# Fitting a minibinder to an OTU domain

How do you hold on to a surface that is oily in one place and polar right beside it? Our target, an OTU domain-containing protein, poses that problem. Its helices offer nonpolar side chains to pack against, while the neighboring loops present charges and backbone groups that need partners once water is pushed away.

The target sequence: MPNLGESFTKIDVPADGSCLFWAVALAYLTPVKNNDALFRQRYEALFGNGETVTQGLDHIKNLVQNYNTYDDTFVDLVRNTFRSRVVDHIRSHENEFRAFVEGESGRSFDDYLQDMKNPNTWGGEPEIRAMSTMLGADNHQRIS

Our starting binder, a helical miniprotein of 83 residues: MGADSLIAILLNFIAKIERKIKSFGITRKRTQALLHAAVSNAVGILNEVDDDPDSEEEMEKVEEKFEEVVEEVDELLEENERR

Here is the predicted structure of the unmutated complex.
């Protein structure tokens, strides 16, 4: 049975190609769902602060508070907006990422990133590293 | 703050689970199913954490629960490999 502790979760992550992005977005927002200032800060870290994104803020806050992850707006924010911001981060840090991406994937840097914009493309280690930097989580050396 | 540490713990967990599953050479579809299950468990574990956790004790509990998920996935993969 692949039900690894199903009794623990009230939030069902969609089973699509964006699983990594869903996990990070929910893990970043859920702990602060009752702190308006921190929630806004983290929402903007994930999704940006453009007018279209900001219009979704209060709606998404209510969805997270109620553990509802299937709203069309939230789906679009995670699968397209957050994903695109991760891809843009990697592209703007080409000197840090190019050799790793091309060596690991066997594809050109540009082709890899274009494919990663597809919401059904599974994220991997380049995206995990980018998220760590984007969200201020670079203390991986902490002993666990 | 504490949530920054939680994200670091989650990202390390996802990287570890992904490497582990890939090392067994199973199909992409099975890989995706195991990742989805592990990630859903991780989100559930983090949902049980109090708002803005500040204590090292809460972080250690999260890490312990994530390690339990890693061990369960490892056991499932080892059983499948024996076929």

Every structure and outcome here is a model prediction, and experiments might show something different. Edits are always to the binder, and the starting design is our first running best.

## 1. S40->N

We begin on binder helix 2 with S40->N. The serine only grazes target T9, D12 and V13.

Set against the running best, the variant is indistinguishable in predicted binding. Asparagine rests on target D12 and hydrogen-bonds to the V13 backbone, perhaps only replacing bonds that water supplied. We keep serine.

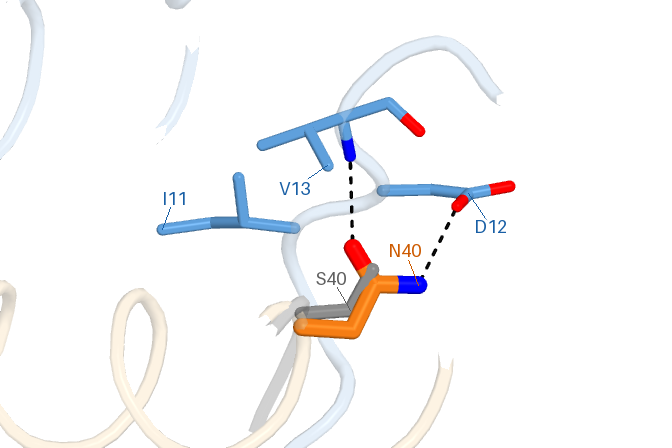
S40->N near target I11, D12 and V13, with the old side chain gray, the new one orange and target residues blue. Each close-up shows one of several predicted models, with close polar atoms joined by dashes; the description keeps to bonds found in a majority of the models.

## 2. I7->M + L10->F + L46->M

On binder helix 1, I7 lies against target A27 and Y28, and L10 against A23 and V24. On helix 2, L46 meets target A27.

The predicted effect on binding is positive, and this becomes the running best. M7 extends its reach to target V24 and A137, F10 adds A27, and M46 stays on A27. Alanines leave room above a helix, which a flexible methionine and a broad ring plausibly fill, though we cannot credit any one edit.

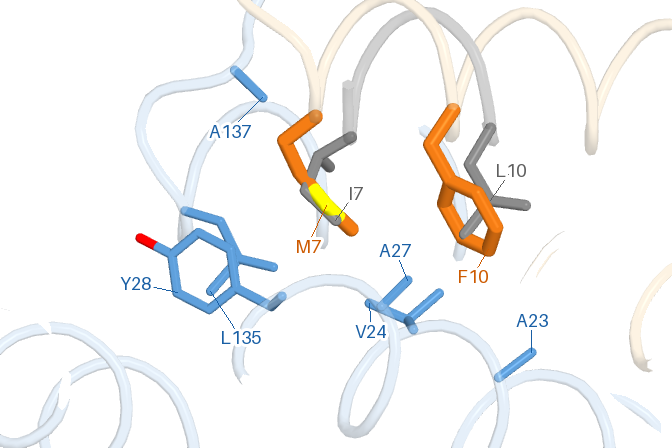
I7->M and L10->F with target A23, V24, A27, Y28, L135 and A137.

## 3. A8->G

Next comes A8->G, which removes a helix 1 methyl group that rests on target A137.

In this variant, predicted recognition of the target is better, so we carry G8 forward. Glycine hardly touches A137, and binder E18 now sits near the like charge of target E125. Neither explains the gain. Possibly losing the methyl lets the helix settle more comfortably.

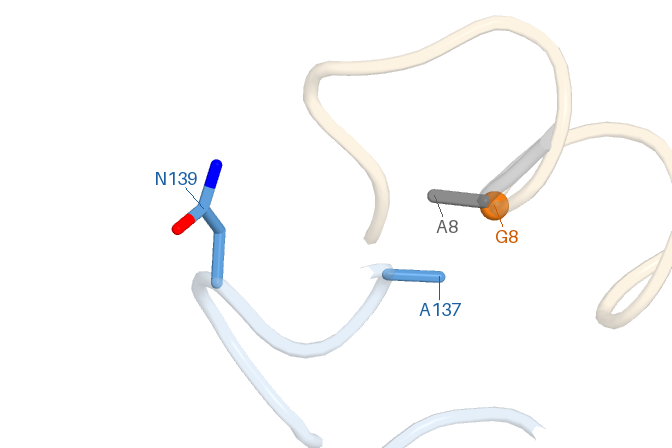
A8->G beside target A137 and N139.

## 4. Q32->H + N41->Y + E48->Q

All three sit on binder helix 2. Q32 leans on target W122, N41 touches target L4 and bonds to its backbone, and E48 hydrogen-bonds to target T9.

Applied to this binder, the set is predicted to be neutral, and we leave it behind. H32 stays on W122, Y41 spreads over target L4, F8 and K10, and Q48 scarcely reaches T9. The added packing may just offset the lost hydrogen bonds.

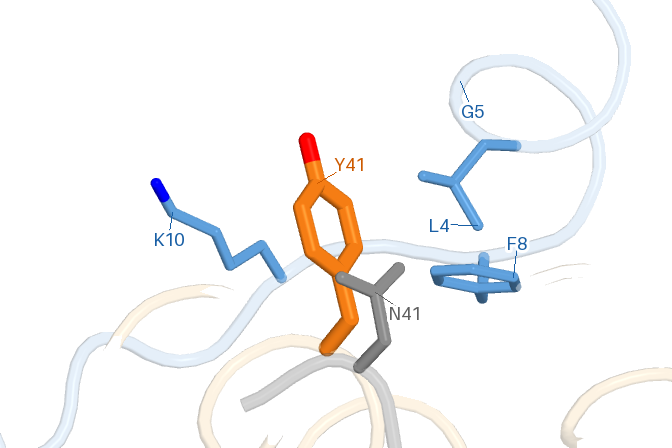
N41->Y with target L4, G5, F8 and K10.

## 5. S40->R + E48->F + E72->N + V73->I

In the running best, binder S40 touches target K10 and bonds to the backbone of I11 and V13, while E48 bonds to T9. On helix 3, E72 rests on target L4 and V73 brushes it.

If we introduce these edits, the prediction is looser binding, so the running best stands. R40 forms salt bridges with target E6 and D12, F48 meets F8, and N72 and I73 touch L4, with N72 also bonding to the N3 backbone. But the old hydrogen bonds at binder positions 40 and 48 are gone, and exposed salt bridges may be poor compensation.

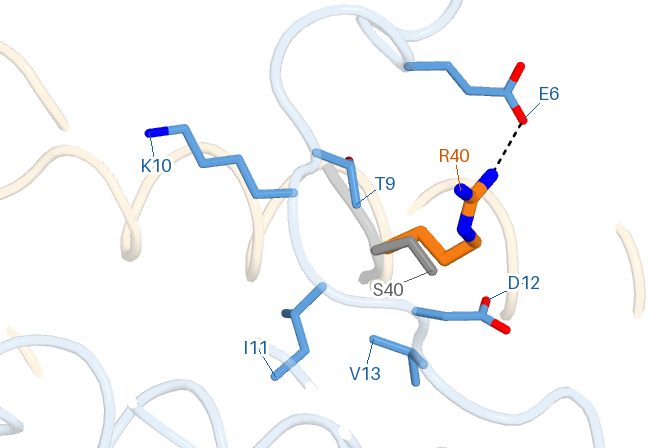
S40->R with target E6, T9, K10, I11, D12 and V13.

## 6. F10->L + N12->H + E68->R

Binder F10 covers target A23, V24 and A27. N12, also on helix 1, has no lasting contact, and E68 on helix 3 skims target S7 and F8.

When it comes to this trio, predicted binding gets much worse, and we discard it. L10 hardly reaches the patch the ring covered, and binder M7 and L11 lose target V24. H12 finds no steady partner, while R68 lies on target F8. Thinner packing on the target helix is a likely cause, though it is not isolated.

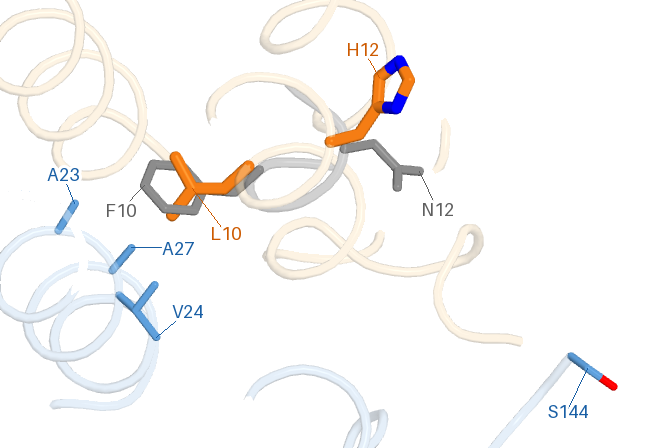
F10->L and N12->H with target A23, V24, A27 and S144.

## 7. A38->F

Now take A38->F on binder helix 2, where the alanine only just reaches target L4.

Against the running best, modelled binding is about equal, and alanine stays. The ring does settle on L4, but binder A37 loses that same contact, and L11 and I14 lose target V24 and I128. A local gain seems to be paid for elsewhere.

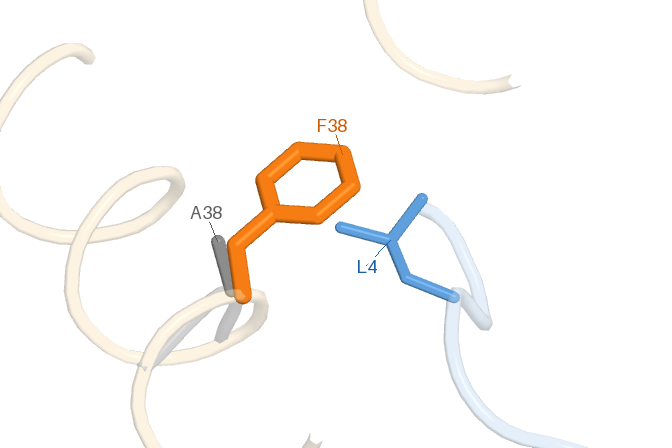
A38->F next to target L4.

## 8. N12->H + V39->I + V43->F + E48->F

Binder N12 has no steady partner. Along helix 2, V39 touches target A23, V43 nestles among I11, V13 and A23, and E48 bonds to T9.

The computed effect on binding is strongly negative, and nothing is kept. H12 remains unengaged, I39 shifts to target C19, and F48 touches T9 without bonding. F43 leaves A23 and reaches target L26, A27 and Y67, while binder M46 and N47 lose their hold on target T30, P31 and K33. The ring may be wedging this end of the helix away, though any of the edits could contribute.

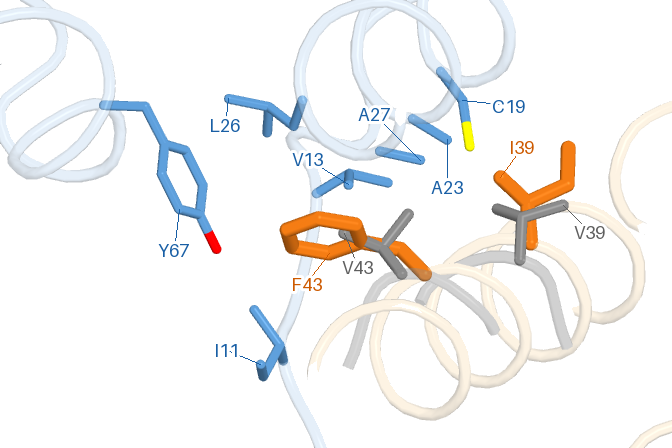
V43->F and V39->I with target I11, V13, C19, A23, L26, A27 and Y67.

## 9. L6->F + F10->L + A37->E

On binder helix 1, L6 touches target P31 and F10 spans A23, V24 and A27. On helix 2, A37 sits on target L4.

In this variant, predicted recognition is far poorer, so the running best holds. F6 has no stable contact, L10 again falls short of its patch, and E37 trades L4 for a salt bridge to target K10. Both designs that restore leucine at binder position 10 fare badly, which points to the ring's value, although each carries other edits.

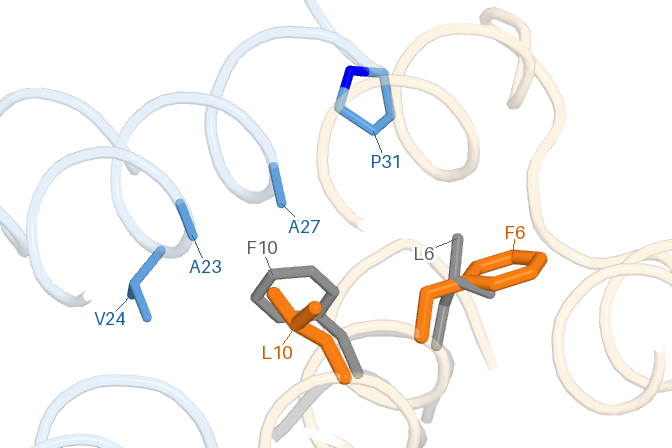
F10->L and L6->F with target A23, V24, A27 and P31.

## 10. E18->P + Q32->K + I45->V

Binder E18, on helix 1, lies near the negative charge of target E125. On helix 2, Q32 rests on target W122 and I45 on target F8.

These edits are predicted to be highly detrimental to binding, and we drop them. K32 and V45 keep the same partners, P18 has none, and binder I14 loses target I128. Proline removes the like-charge pairing, but it cannot donate a helical backbone hydrogen bond, so distortion of helix 1 is a reasonable suspect.

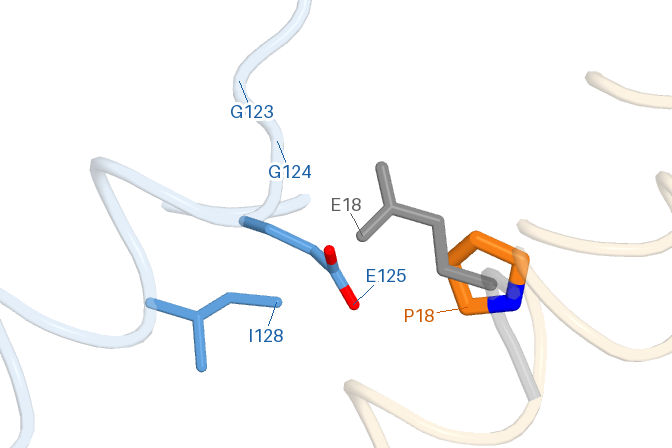
E18->P with target G123, G124, E125 and I128.

## 11. S40->N

We return to S40->N, now in a binder whose serine touches target K10 and bonds to the I11 and V13 backbone.

If we introduce it here, predicted binding holds steady, and serine remains. Asparagine hydrogen-bonds to target D12 and the V13 backbone, while binder H36 loses its packing on V13. It looks like an even exchange between small polar residues.

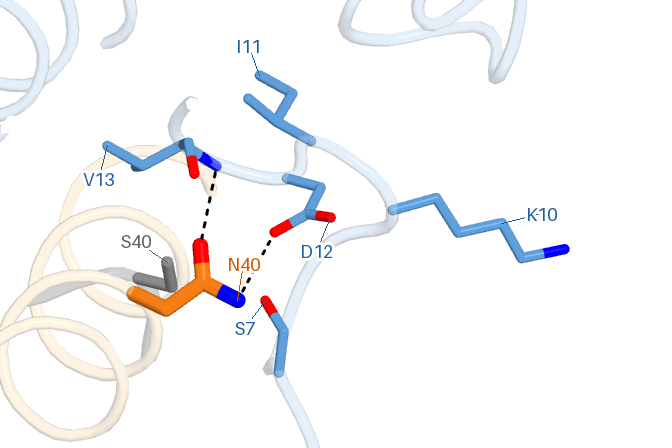
S40->N with target S7, K10, I11, D12 and V13.

## 12. D4->Q

Binder D4, in the loop before helix 1, hydrogen-bonds to target N139 and H140 and rests against N139.

With D4->Q, modelled binding stays where it was, as does the running best. Glutamine keeps the N139 packing but neither hydrogen bond, suggesting that these bonds at the rim contribute little.

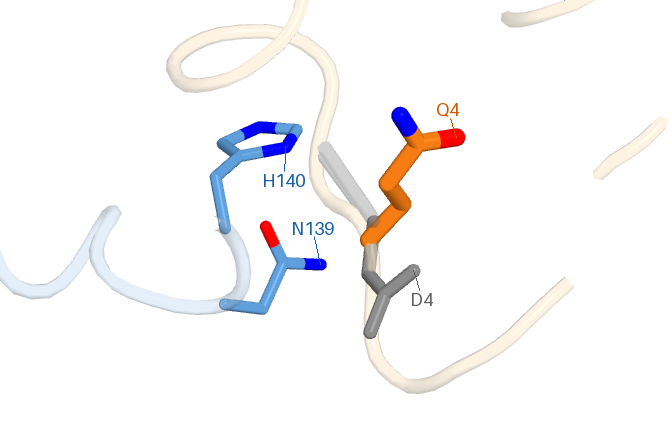
D4->Q beside target N139 and H140.

## 13. G8->L + S40->Y + E72->L + L76->W

Binder G8 is barely in touch with target A137, and S40 bonds to the target backbone at I11 and V13. On helix 3, E72 contacts target L4, and L76 both P2 and L4.

Set against the running best, this variant is inferior in predicted binding and goes no further. L8 only brushes target S132, L72 keeps L4, and W76 keeps just P2. Y40 lies across target K10, I11 and D12 without the backbone bonds, and binder L11, I14 and M46 each lose packing. Bulk at binder position 8 or 40 may be disturbing the fit.

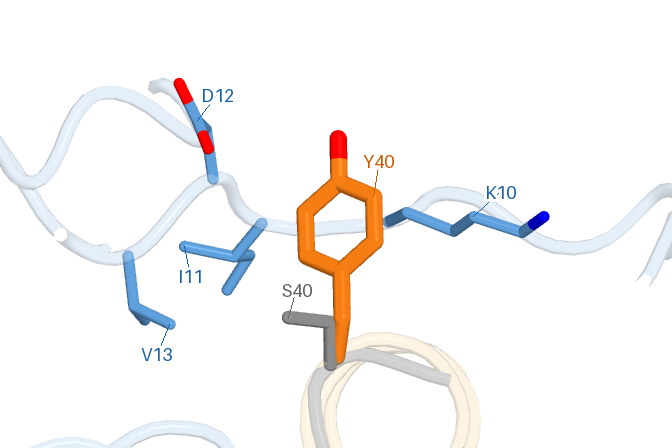
S40->Y with target K10, I11, D12 and V13.

## 14. E18->D

E18->D shortens the helix 1 side chain near target E125 while keeping its negative charge.

The predicted effect on binding is neutral, so glutamate stays. Aspartate only skims target G123, G124, E125 and I128. Binder K22 gains a bond to the G123 backbone, while N47 loses one to target K33. Any relief from repulsion appears small or offset.

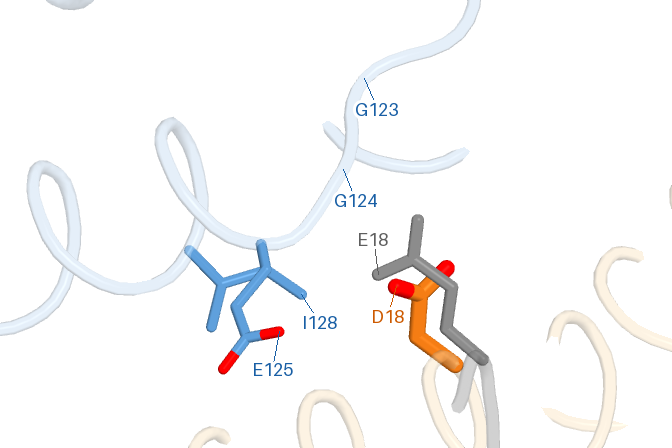
E18->D with target G123, G124, E125 and I128.

## 15. L76->Y

Back on binder helix 3, we try L76->Y, where leucine contacts target P2 and L4.

Predicted recognition of the target is intact, and the running best is unchanged. Tyrosine holds P2 but gives up L4, which suggests that packing from this position matters little.

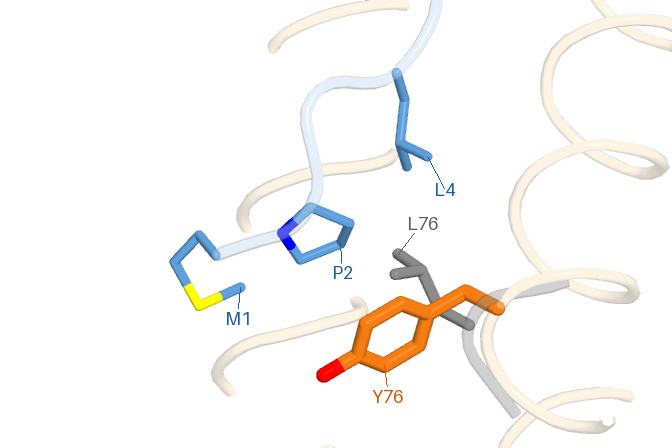
L76->Y near target M1, P2 and L4.

## 16. Q32->H + V39->L + D51->E + L76->Q

On binder helix 2, Q32 lies on target W122 and V39 on target A23. D51, in a loop, has no lasting contact, and L76 touches target P2 and L4.

Applied to this binder, the combination is predicted to be beneficial, and it becomes the running best. H32 now hydrogen-bonds to W122 as well as packing on it, and L39 bridges target C19 and A23. E51 remains unengaged, and Q76 only grazes L4. Leucine's reach and histidine's bond are plausible contributors, but neither is isolated, and Q32->H also appeared in a neutral design.

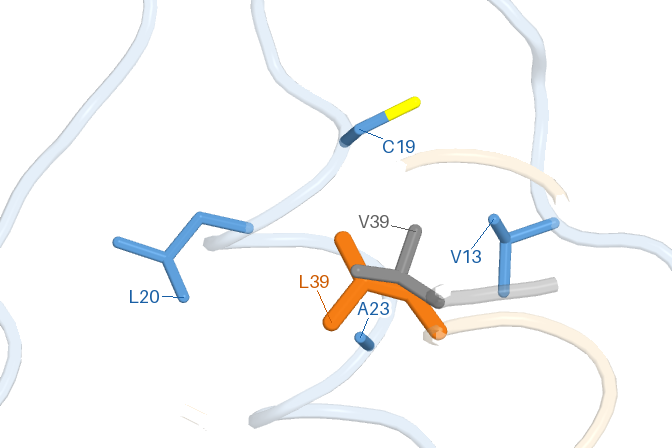
V39->L with target V13, C19, L20 and A23.

## What this target asks of a binder

The best design overall comes from design 16 and includes the edits of designs 2 and 3. Its modelled interface is confident, and it is predicted to bind far better than the start.

Its sequence: MGADSLMGIFLNFIAKIERKIKSFGITRKRTHALLHAALSNAVGIMNEVDEDPDSEEEMEKVEEKFEEVVEEVDEQLEENERR

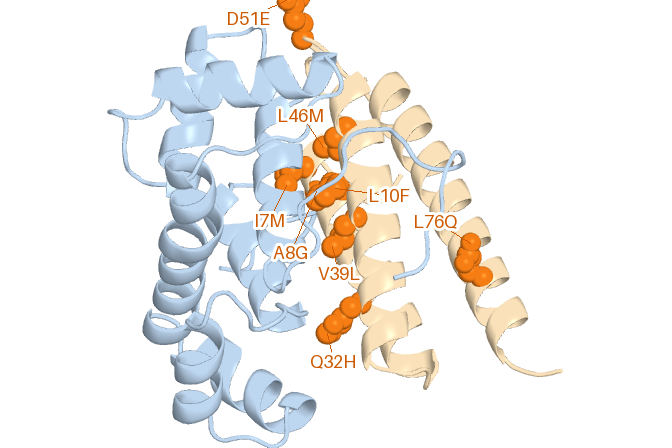
The final complex, with the target pale blue, the binder pale orange and side chains that differ from the start shown as orange spheres.

The predictions favor close nonpolar coverage of the target helix from C19 to Y28. Binder helix 1 supplies flexible M7 and aromatic F10, with tiny G8 alongside, the only edit to bring a gain on its own. Binder L11, I14 and A15 cover target I128. Helix 2 adds aliphatic L39 over target C19 and A23, compact V43 against I11, V13, A23 and L26, and M46 on A27 and P31.

Around that core, the favored design uses well-placed polar groups. Binder H36 and a small polar residue at position 40 bond to the target V13 backbone, N47 bonds to target K33, and R19 pairs with target E125. Binder H32 and L35 hold target W122.

Although the evidence comes from combined edits, the predictions argue against shrinking binder F10, putting large side chains at positions 8, 40 or 43, replacing E48 with phenylalanine, or placing proline within helix 1. Extra aromatic bulk against the target's N-terminal loop brings no predicted gain. What they favor is a side chain that fills the available space while its neighbors keep their contacts.